A binder for the GSKIP domain-containing protein of Dictyostelium faced a mixed chemical problem. The largely helical site placed leucine and phenylalanine side chains close to acidic, basic and polar ones, so covering its nonpolar surface also meant accommodating groups that need water or a polar partner.

Target sequence: MNNFKEEIDDAINDIEYGVEKVELVLDHPISEINHVAVIKTNTKDNLELLIKMSLVDGYSIIEYINKTKDTQLEEGLDFQKSFDSLPNLLMYYSPEFQKQFGLKLFERLSNIKS

Starting nanobody sequence: QVQLVESGGGLVQAGGSLRLSCAASERTSSRFIMGWFRQAPGKEREFVAAIEWYEDSTDYADSVKGRFTISRDNNKNTISLQMNSLKPEDTAVYYCAAIIVRNGSLSGISFGHWGQGTQVTVSS

Backbone model:
């Protein structure tokens, strides 16, 4: 329990800077399964993703709501694709997350001292 | 073993140009970022420019924006730094680095490999 909860917290913390909102869904039926959690993420692309986190299978999209007029975002969604991390999932699906990742990365690089 | 080799340094007058290159001895993970850092005598090493693996997105230190351009070649094993309008304060040893972002996480930034450095000297 503690290690899995820590993994959930780490996953959420890894993407919080680049999305509008991210939260653990506490009462989803599949989260009763062995080390499975459901994370809801509202991207800055106005895309709401329900994401399965599994220690065995990685991260994958369960469900989505596209709140934008741009239907290309939902055309690229693949419910069978799995990712090794939450940031990598969002890098693949969310152009705004990619933008925020780049900004944050370069901020971190500018602050590195030898 | 990956080795990074810088080239293109030298002596140039202020206002001049130089082009640095950095070649990796072999292709590393598709998730590494390549960049340039520099260190002047008596100063800490500072970031100059980087190019992302994902979309070749670039960023620069404020002190070099508009004067320096980082680029990646077609095979993506080599990056270059075009340095224009050079100033004496650009004098430094320039290091190429491979920057690893583990699992796409910004908390996992590490420098996997560094080059030996190439000297750039800008005279007035």
């Amino acid at each position: 329990m503690n290690n899995f909860k820590e993994e959930i917290d780490d996953a959420i913390n890894d993407i919080e800077y680049g999305v509008e909102k991210v939260e653990l869904v506490l009462d989803h039926p599949i989260s009763e399964i062995n080390h499975v959690a459901v994370i809801k993420t509202n991207t800055k692309d106005n895309l709401e993703l329900l994401i399965k986190m599994s220690l065995v299978d990685g991260y994958s999209i369960i469900e989505y709501i596209n709140k934008t007029k741009d239907t290309q975002l939902e055309e690229g969604l693949d419910f069978q694709k799995s990712f090794d991390s939450l940031p990598n999932l969002l890098m693949y699906y969310s152009p705004e997350f990619q933008k925020q990742f780049g900004l944050k990365l370069f901020e971190r690089l500018s602050n590195i001292k030898s | 073993q990956v080795q990074l080799v810088e080239s293109g340094g030298g002596l140039v007058q202020a206002g001049g140009s130089l082009r640095l290159s950095c070649a990796a001895s072999e292709r590393t993970s598709s998730r590494f970022i390549m960049g340039w850092f520099r260190q002047a005598p008596g100063k800490e090493r500072e970031f100059v420019a980087a190019i992302e693996w994902y979309e070749d997105s670039t960023d620069y230190a404020d002190s070099v924006k508009g004067r320096f351009t980082i680029s990646r070649d077609n095979n993506k094993n080599t990056i270059s730094l075009q340095m224009n309008s050079l100033k004496p304060e650009d004098t430094a040893v320039y290091y190429c680095a491979a920057i690893i972002v583990r699992n796409g996480s910004l908390s996992g930034i590490s420098f996997g490999h560094w080059g030996q450095g190439t000297q750039v000297t800008v005279s007035s």

Residues were numbered sequentially along each chain, not by an antibody scheme. Every structure, and every gain or loss described here, was a computational estimate rather than a measurement. Each variant was built on, and compared with, the best design so far, called the reference.

## Aspartate at 104

With G to D at position 104, in CDR3, the binder was predicted to engage the target more tightly than the starting design. Glycine had only grazed target P87, N88 and F101. Aspartate rested against target P87 and M91 and hydrogen-bonded to N88, probably anchoring the loop. This variant became the reference.

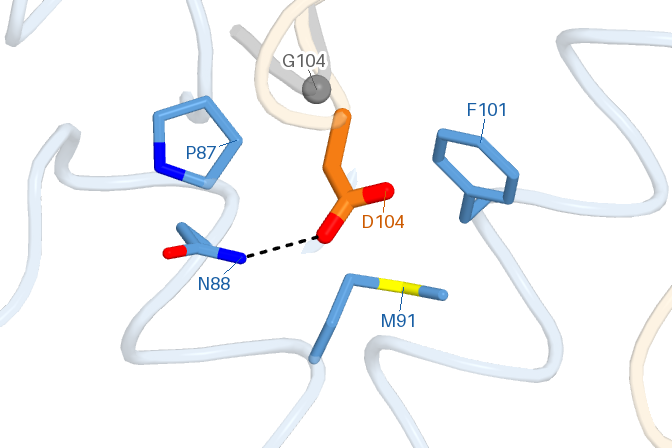
G to D at 104 near target P87, N88, M91 and F101, with the old side chain gray, the new one orange and target residues blue. Throughout, dashed lines are the polar contacts of just the one model drawn; the text goes by what most predictions agree on, which may be fewer bonds.

## Phenylalanine at 106

The predicted affinity of the variant with L to F at position 106 came out far behind. This CDR3 leucine had nestled among target Y17, F101, K104 and L105, its backbone hydrogen-bonding to R108. The variant had no reliable pose, suggesting that the loop, in this form, accommodated the ring poorly.

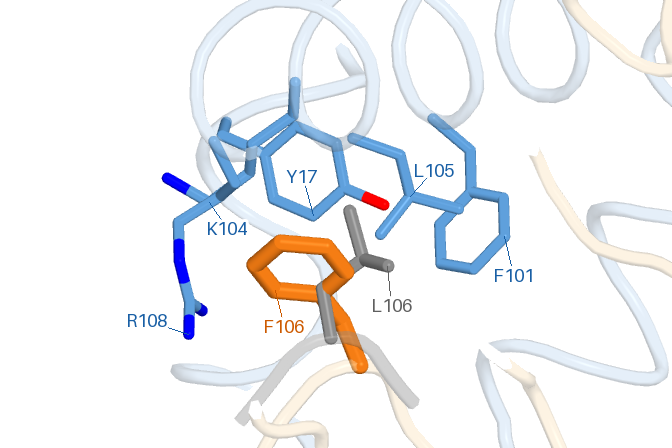
L to F at 106 among target Y17, F101, K104, L105 and R108.

## Positions 99, 103 and 109

After I to L at position 99, N to H at 103 and I to V at 109, computed affinity was much lower. Within CDR3, L99 added contact with target R108, but the shorter V109 lost it, and H103 lacked the backbone hydrogen bond to target S85. No single swap could be blamed.

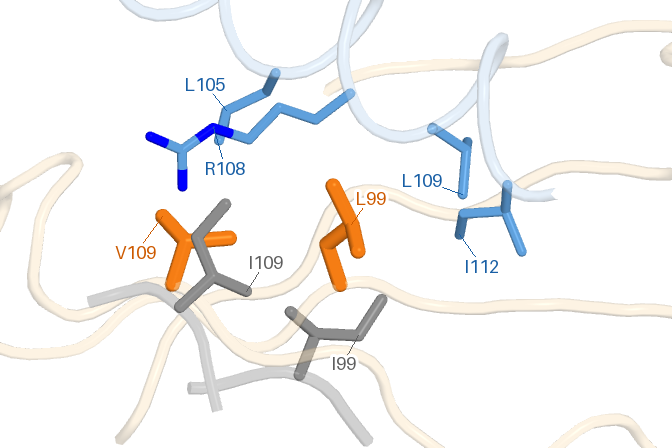
I to V at 109 and I to L at 99 near target L105, R108, L109 and I112.

## Threonine at 101

The binder bearing V to T at position 101 was predicted to bind far less tightly. The CDR3 valine had leaned on target F101, whereas threonine made no lasting contact and the pose shifted. The two are similar in shape, so replacing a methyl with a hydroxyl probably spoiled a nonpolar contact.

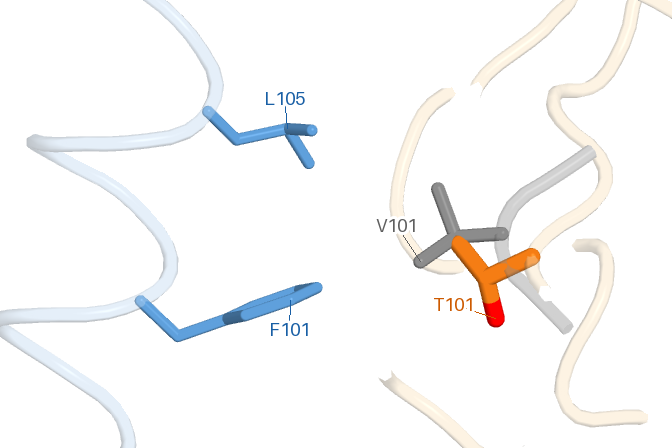
V to T at 101 beside target F101 and L105.

## Positions 52, 104 and 109

Combining E to Q at position 52, D to E at 104 and I to L at 109 left modelled affinity far behind. In CDR2, Q52 gained a hydrogen bond to the backbone of target G102, while binder L109 kept isoleucine's partners. The longer E104 lost target P87 and N88, a plausible but unisolated cause.

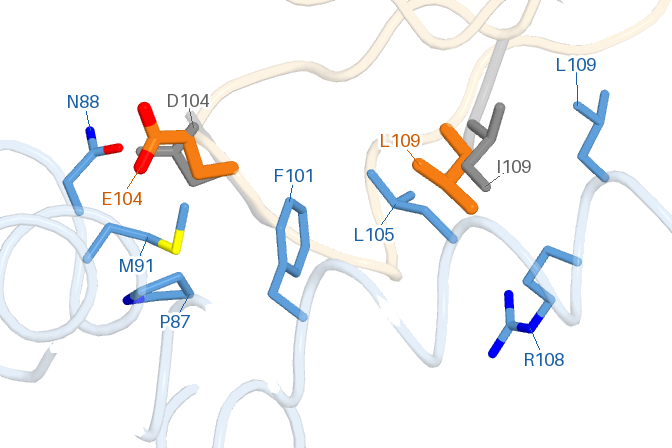
D to E at 104 and I to L at 109 near target P87, N88, M91, L105 and R108.

## Positions 104, 106 and 107

With D to S at position 104, L to F at 106 and S to G at 107, expected affinity was much lower. No dependable pose emerged. The swaps removed the side chains that had hydrogen-bonded to target N88 and D14, although the phenylalanine alone had already sufficed to unsettle this reference.

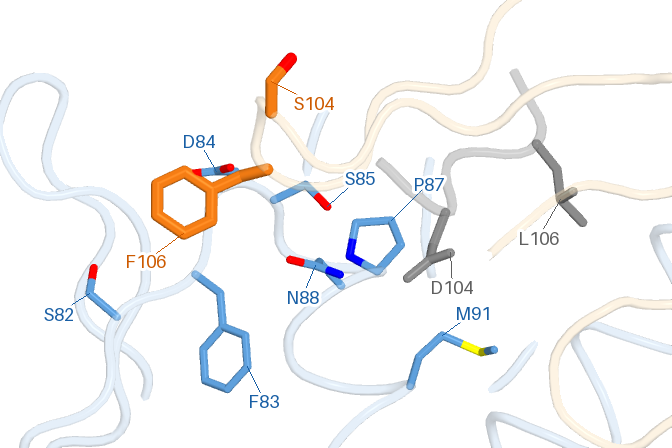
L to F at 106 and D to S at 104, laid onto the earlier pose near target D84, S85, P87, N88 and M91.

## Tyrosine at 111

The binder carrying F to Y at position 111 engaged the target far less tightly in the prediction. This CDR3 ring traded nonpolar contact with target I112 for a hydrogen bond to R108, and framework contacts with target L109, K113 and S114 rearranged or disappeared. The new bond apparently did not repay the disturbance.

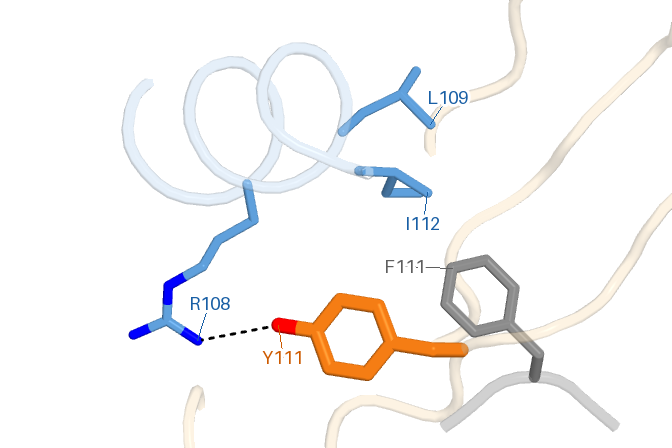
F to Y at 111 near target R108, L109 and I112.

## Tyrosine at 105

Predicted affinity with S to Y at position 105 fell far behind. The CDR3 serine had hydrogen-bonded to target D14, and the variant could not be placed with confidence. Tyrosine carries its hydroxyl much farther out and probably could not fit the same space.

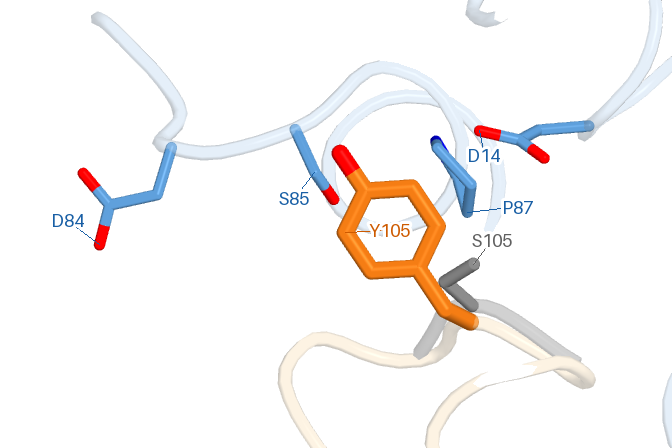
S to Y at 105 near target D14, D84, S85 and P87.

## Tyrosine at 59

With Y in place of D at position 59, in CDR2, computed affinity was higher. Aspartate had touched only target F106, while tyrosine spread across target G102, L105 and F106. An aromatic ring presumably suited this nonpolar helix face better than a carboxylate. The variant became the reference.

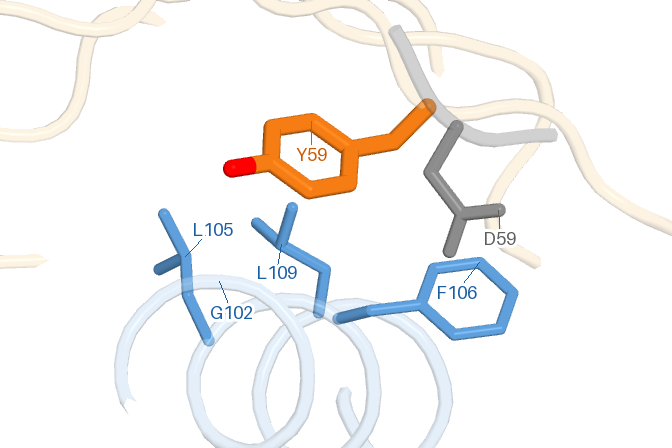
D to Y at 59 against target G102, L105, F106 and L109.

## Phenylalanine at 106 beside the new CDR2

On this reference, L to F at position 106 was predicted to make binding far weaker. Leucine's contacts around target Y17 and F101 again gave way to an uncertain pose, so binder Y59 had not made the lone swap tolerable.

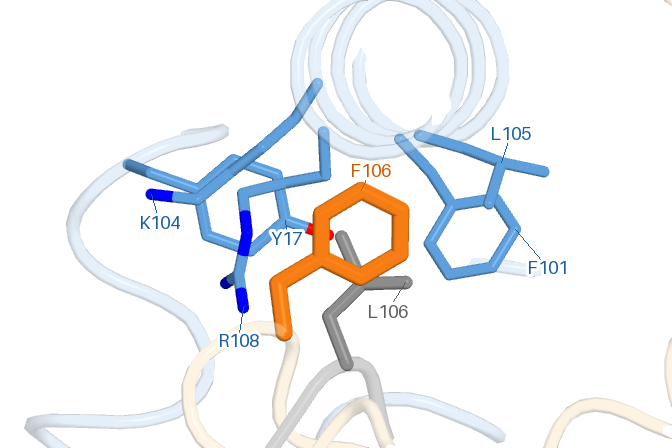
L to F at 106 near target Y17, F101, K104, L105 and R108.

## Positions 106, 107 and 111

The variant with L to F at position 106, S to R at 107 and F to V at 111 came out behind in modelled affinity. It nevertheless had a defined pose, with R107 forming a salt bridge to target D14 and V111 still touching target I112. Binder F106 lacked leucine's contact with target L105, and binder N103 lost its backbone hydrogen bonds to target S85 and N88, possibly offsetting the salt bridge.

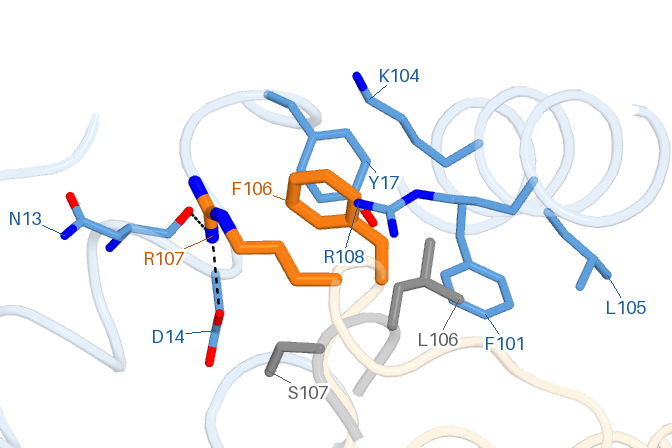
L to F at 106 and S to R at 107 near target N13, D14, Y17, F101 and K104.

## Glycine at 104

Reverting D to G at position 104 made expected affinity much lower. The hydrogen bond to target N88 and the contact with M91 vanished, and neighbouring binder N103 lost its own backbone bond to N88. This supported the idea that aspartate steadied the loop.

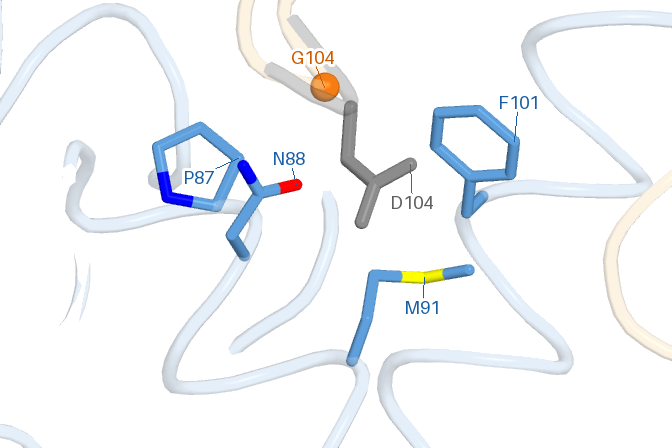
D to G at 104 near target P87, N88, M91 and F101.

## Positions 102, 106 and 107

The binder bearing R to P at position 102, L to F at 106 and S to R at 107 was predicted to bind more tightly. Binder F106 lay against target Y17, F101, K104, L105 and R108, while R107 formed salt bridges with target D10 and D14. Neither residue at 102 made lasting contact, but proline may have stiffened CDR3 in a shape that suited the ring. The credit belonged to the combination, which became the reference.

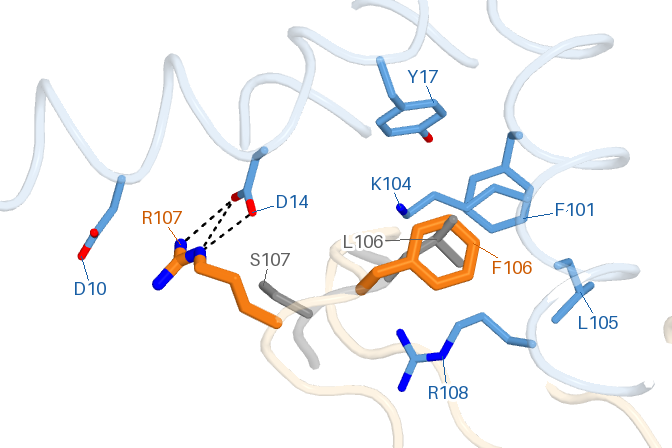
L to F at 106 and S to R at 107 near target D10, D14, Y17, F101 and R108.

## Positions 59, 104 and 107

With Y to F at position 59, D to L at 104 and R to S at 107, predicted affinity came out far behind. Binder F59 lost target L109. Binder L104 touched more surface but could not hydrogen-bond to target N88, and S107 gave up the salt bridges. Added nonpolar contact seemingly could not make up for these losses.

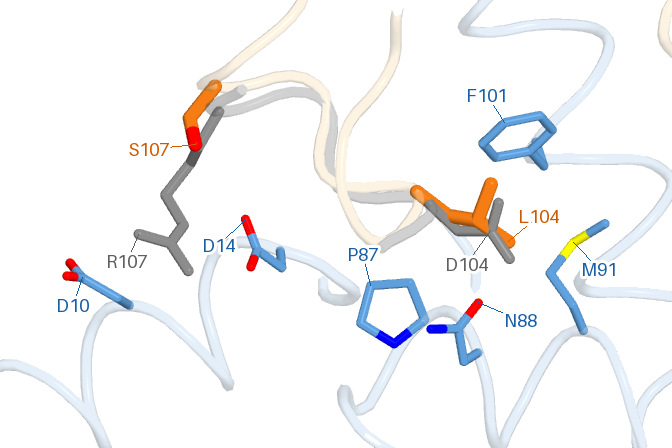
D to L at 104 and R to S at 107 near target D10, D14, P87, N88 and M91.

## Positions 52, 59 and 101

After E to R at position 52, Y to F at 59 and V to F at 101, computed affinity was much lower. Binder R52 reached target M91 and F101, but F59 lost target F106 and L109, and the ring at 101 found no new partner. Binder D104 also approached target D84, a potentially repulsive pairing. The individual contributions remained unresolved.

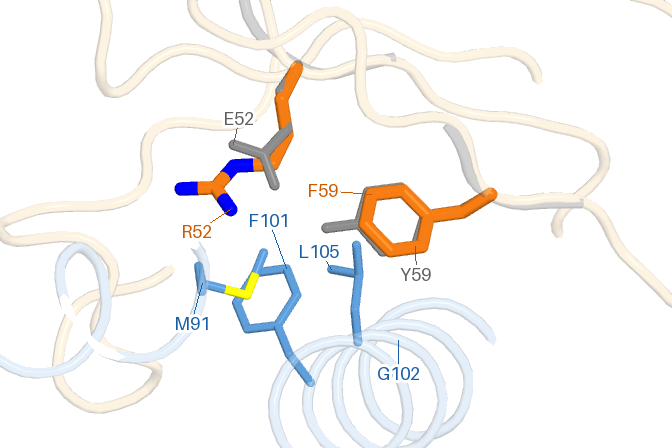
Y to F at 59 and E to R at 52 near target M91, F101, G102 and L105, with the old binder laid onto the new pose.

## Tryptophan at 52

The binder with E to W at position 52 was predicted to engage the target less tightly. Glutamate had merely brushed target L105, whereas tryptophan covered target M91, F101, G102 and L105. Meanwhile binder R31, F106 and W114 lost contact with target F101, R108 and I112, respectively, suggesting that the ring gained its place at their expense.

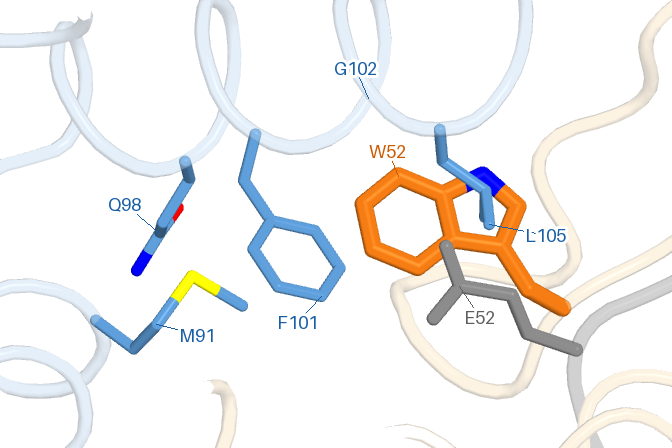
E to W at 52 near target M91, Q98, F101, G102 and L105.

## What the target favored

The best design carried Y59, P102, D104, F106 and R107. It had a confidently modelled interface and was predicted to bind far better than the starting nanobody.

Final sequence: QVQLVESGGGLVQAGGSLRLSCAASERTSSRFIMGWFRQAPGKEREFVAAIEWYEDSTYYADSVKGRFTISRDNNKNTISLQMNSLKPEDTAVYYCAAIIVPNDSFRGISFGHWGQGTQVTVSS

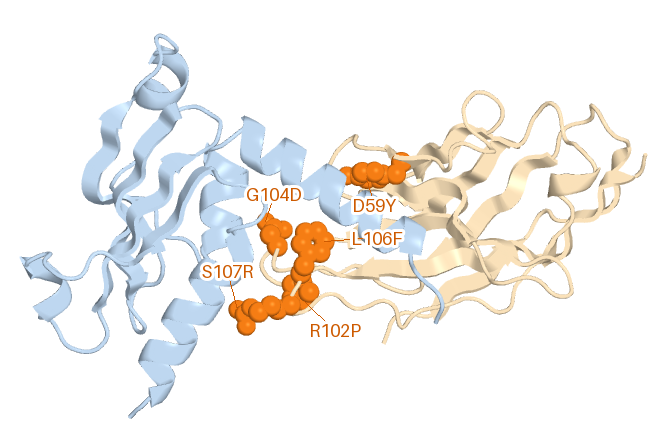
The final complex, with the target pale blue, the binder pale orange and side chains differing from the start as orange spheres.

The predictions favored nonpolar coverage of the target's helix, flanked by well-placed polar groups. Coverage came from binder Y59 over target G102, L105, F106 and L109, binder V101 against target F101, and binder F111 against target I112. The polar anchors were binder D104 at target N88, the small S105 at target D14, and R107 beside the acidic target pair D10 and D14. Phenylalanine at binder position 106 was favored only together with P102 and R107.

The predictions argued against introducing that ring alone, placing hydroxyls at binder positions 101 or 111, putting large rings at 52 or 105, or stripping the side chain from 104. Extra contacts were no assurance of improvement when established ones were lost.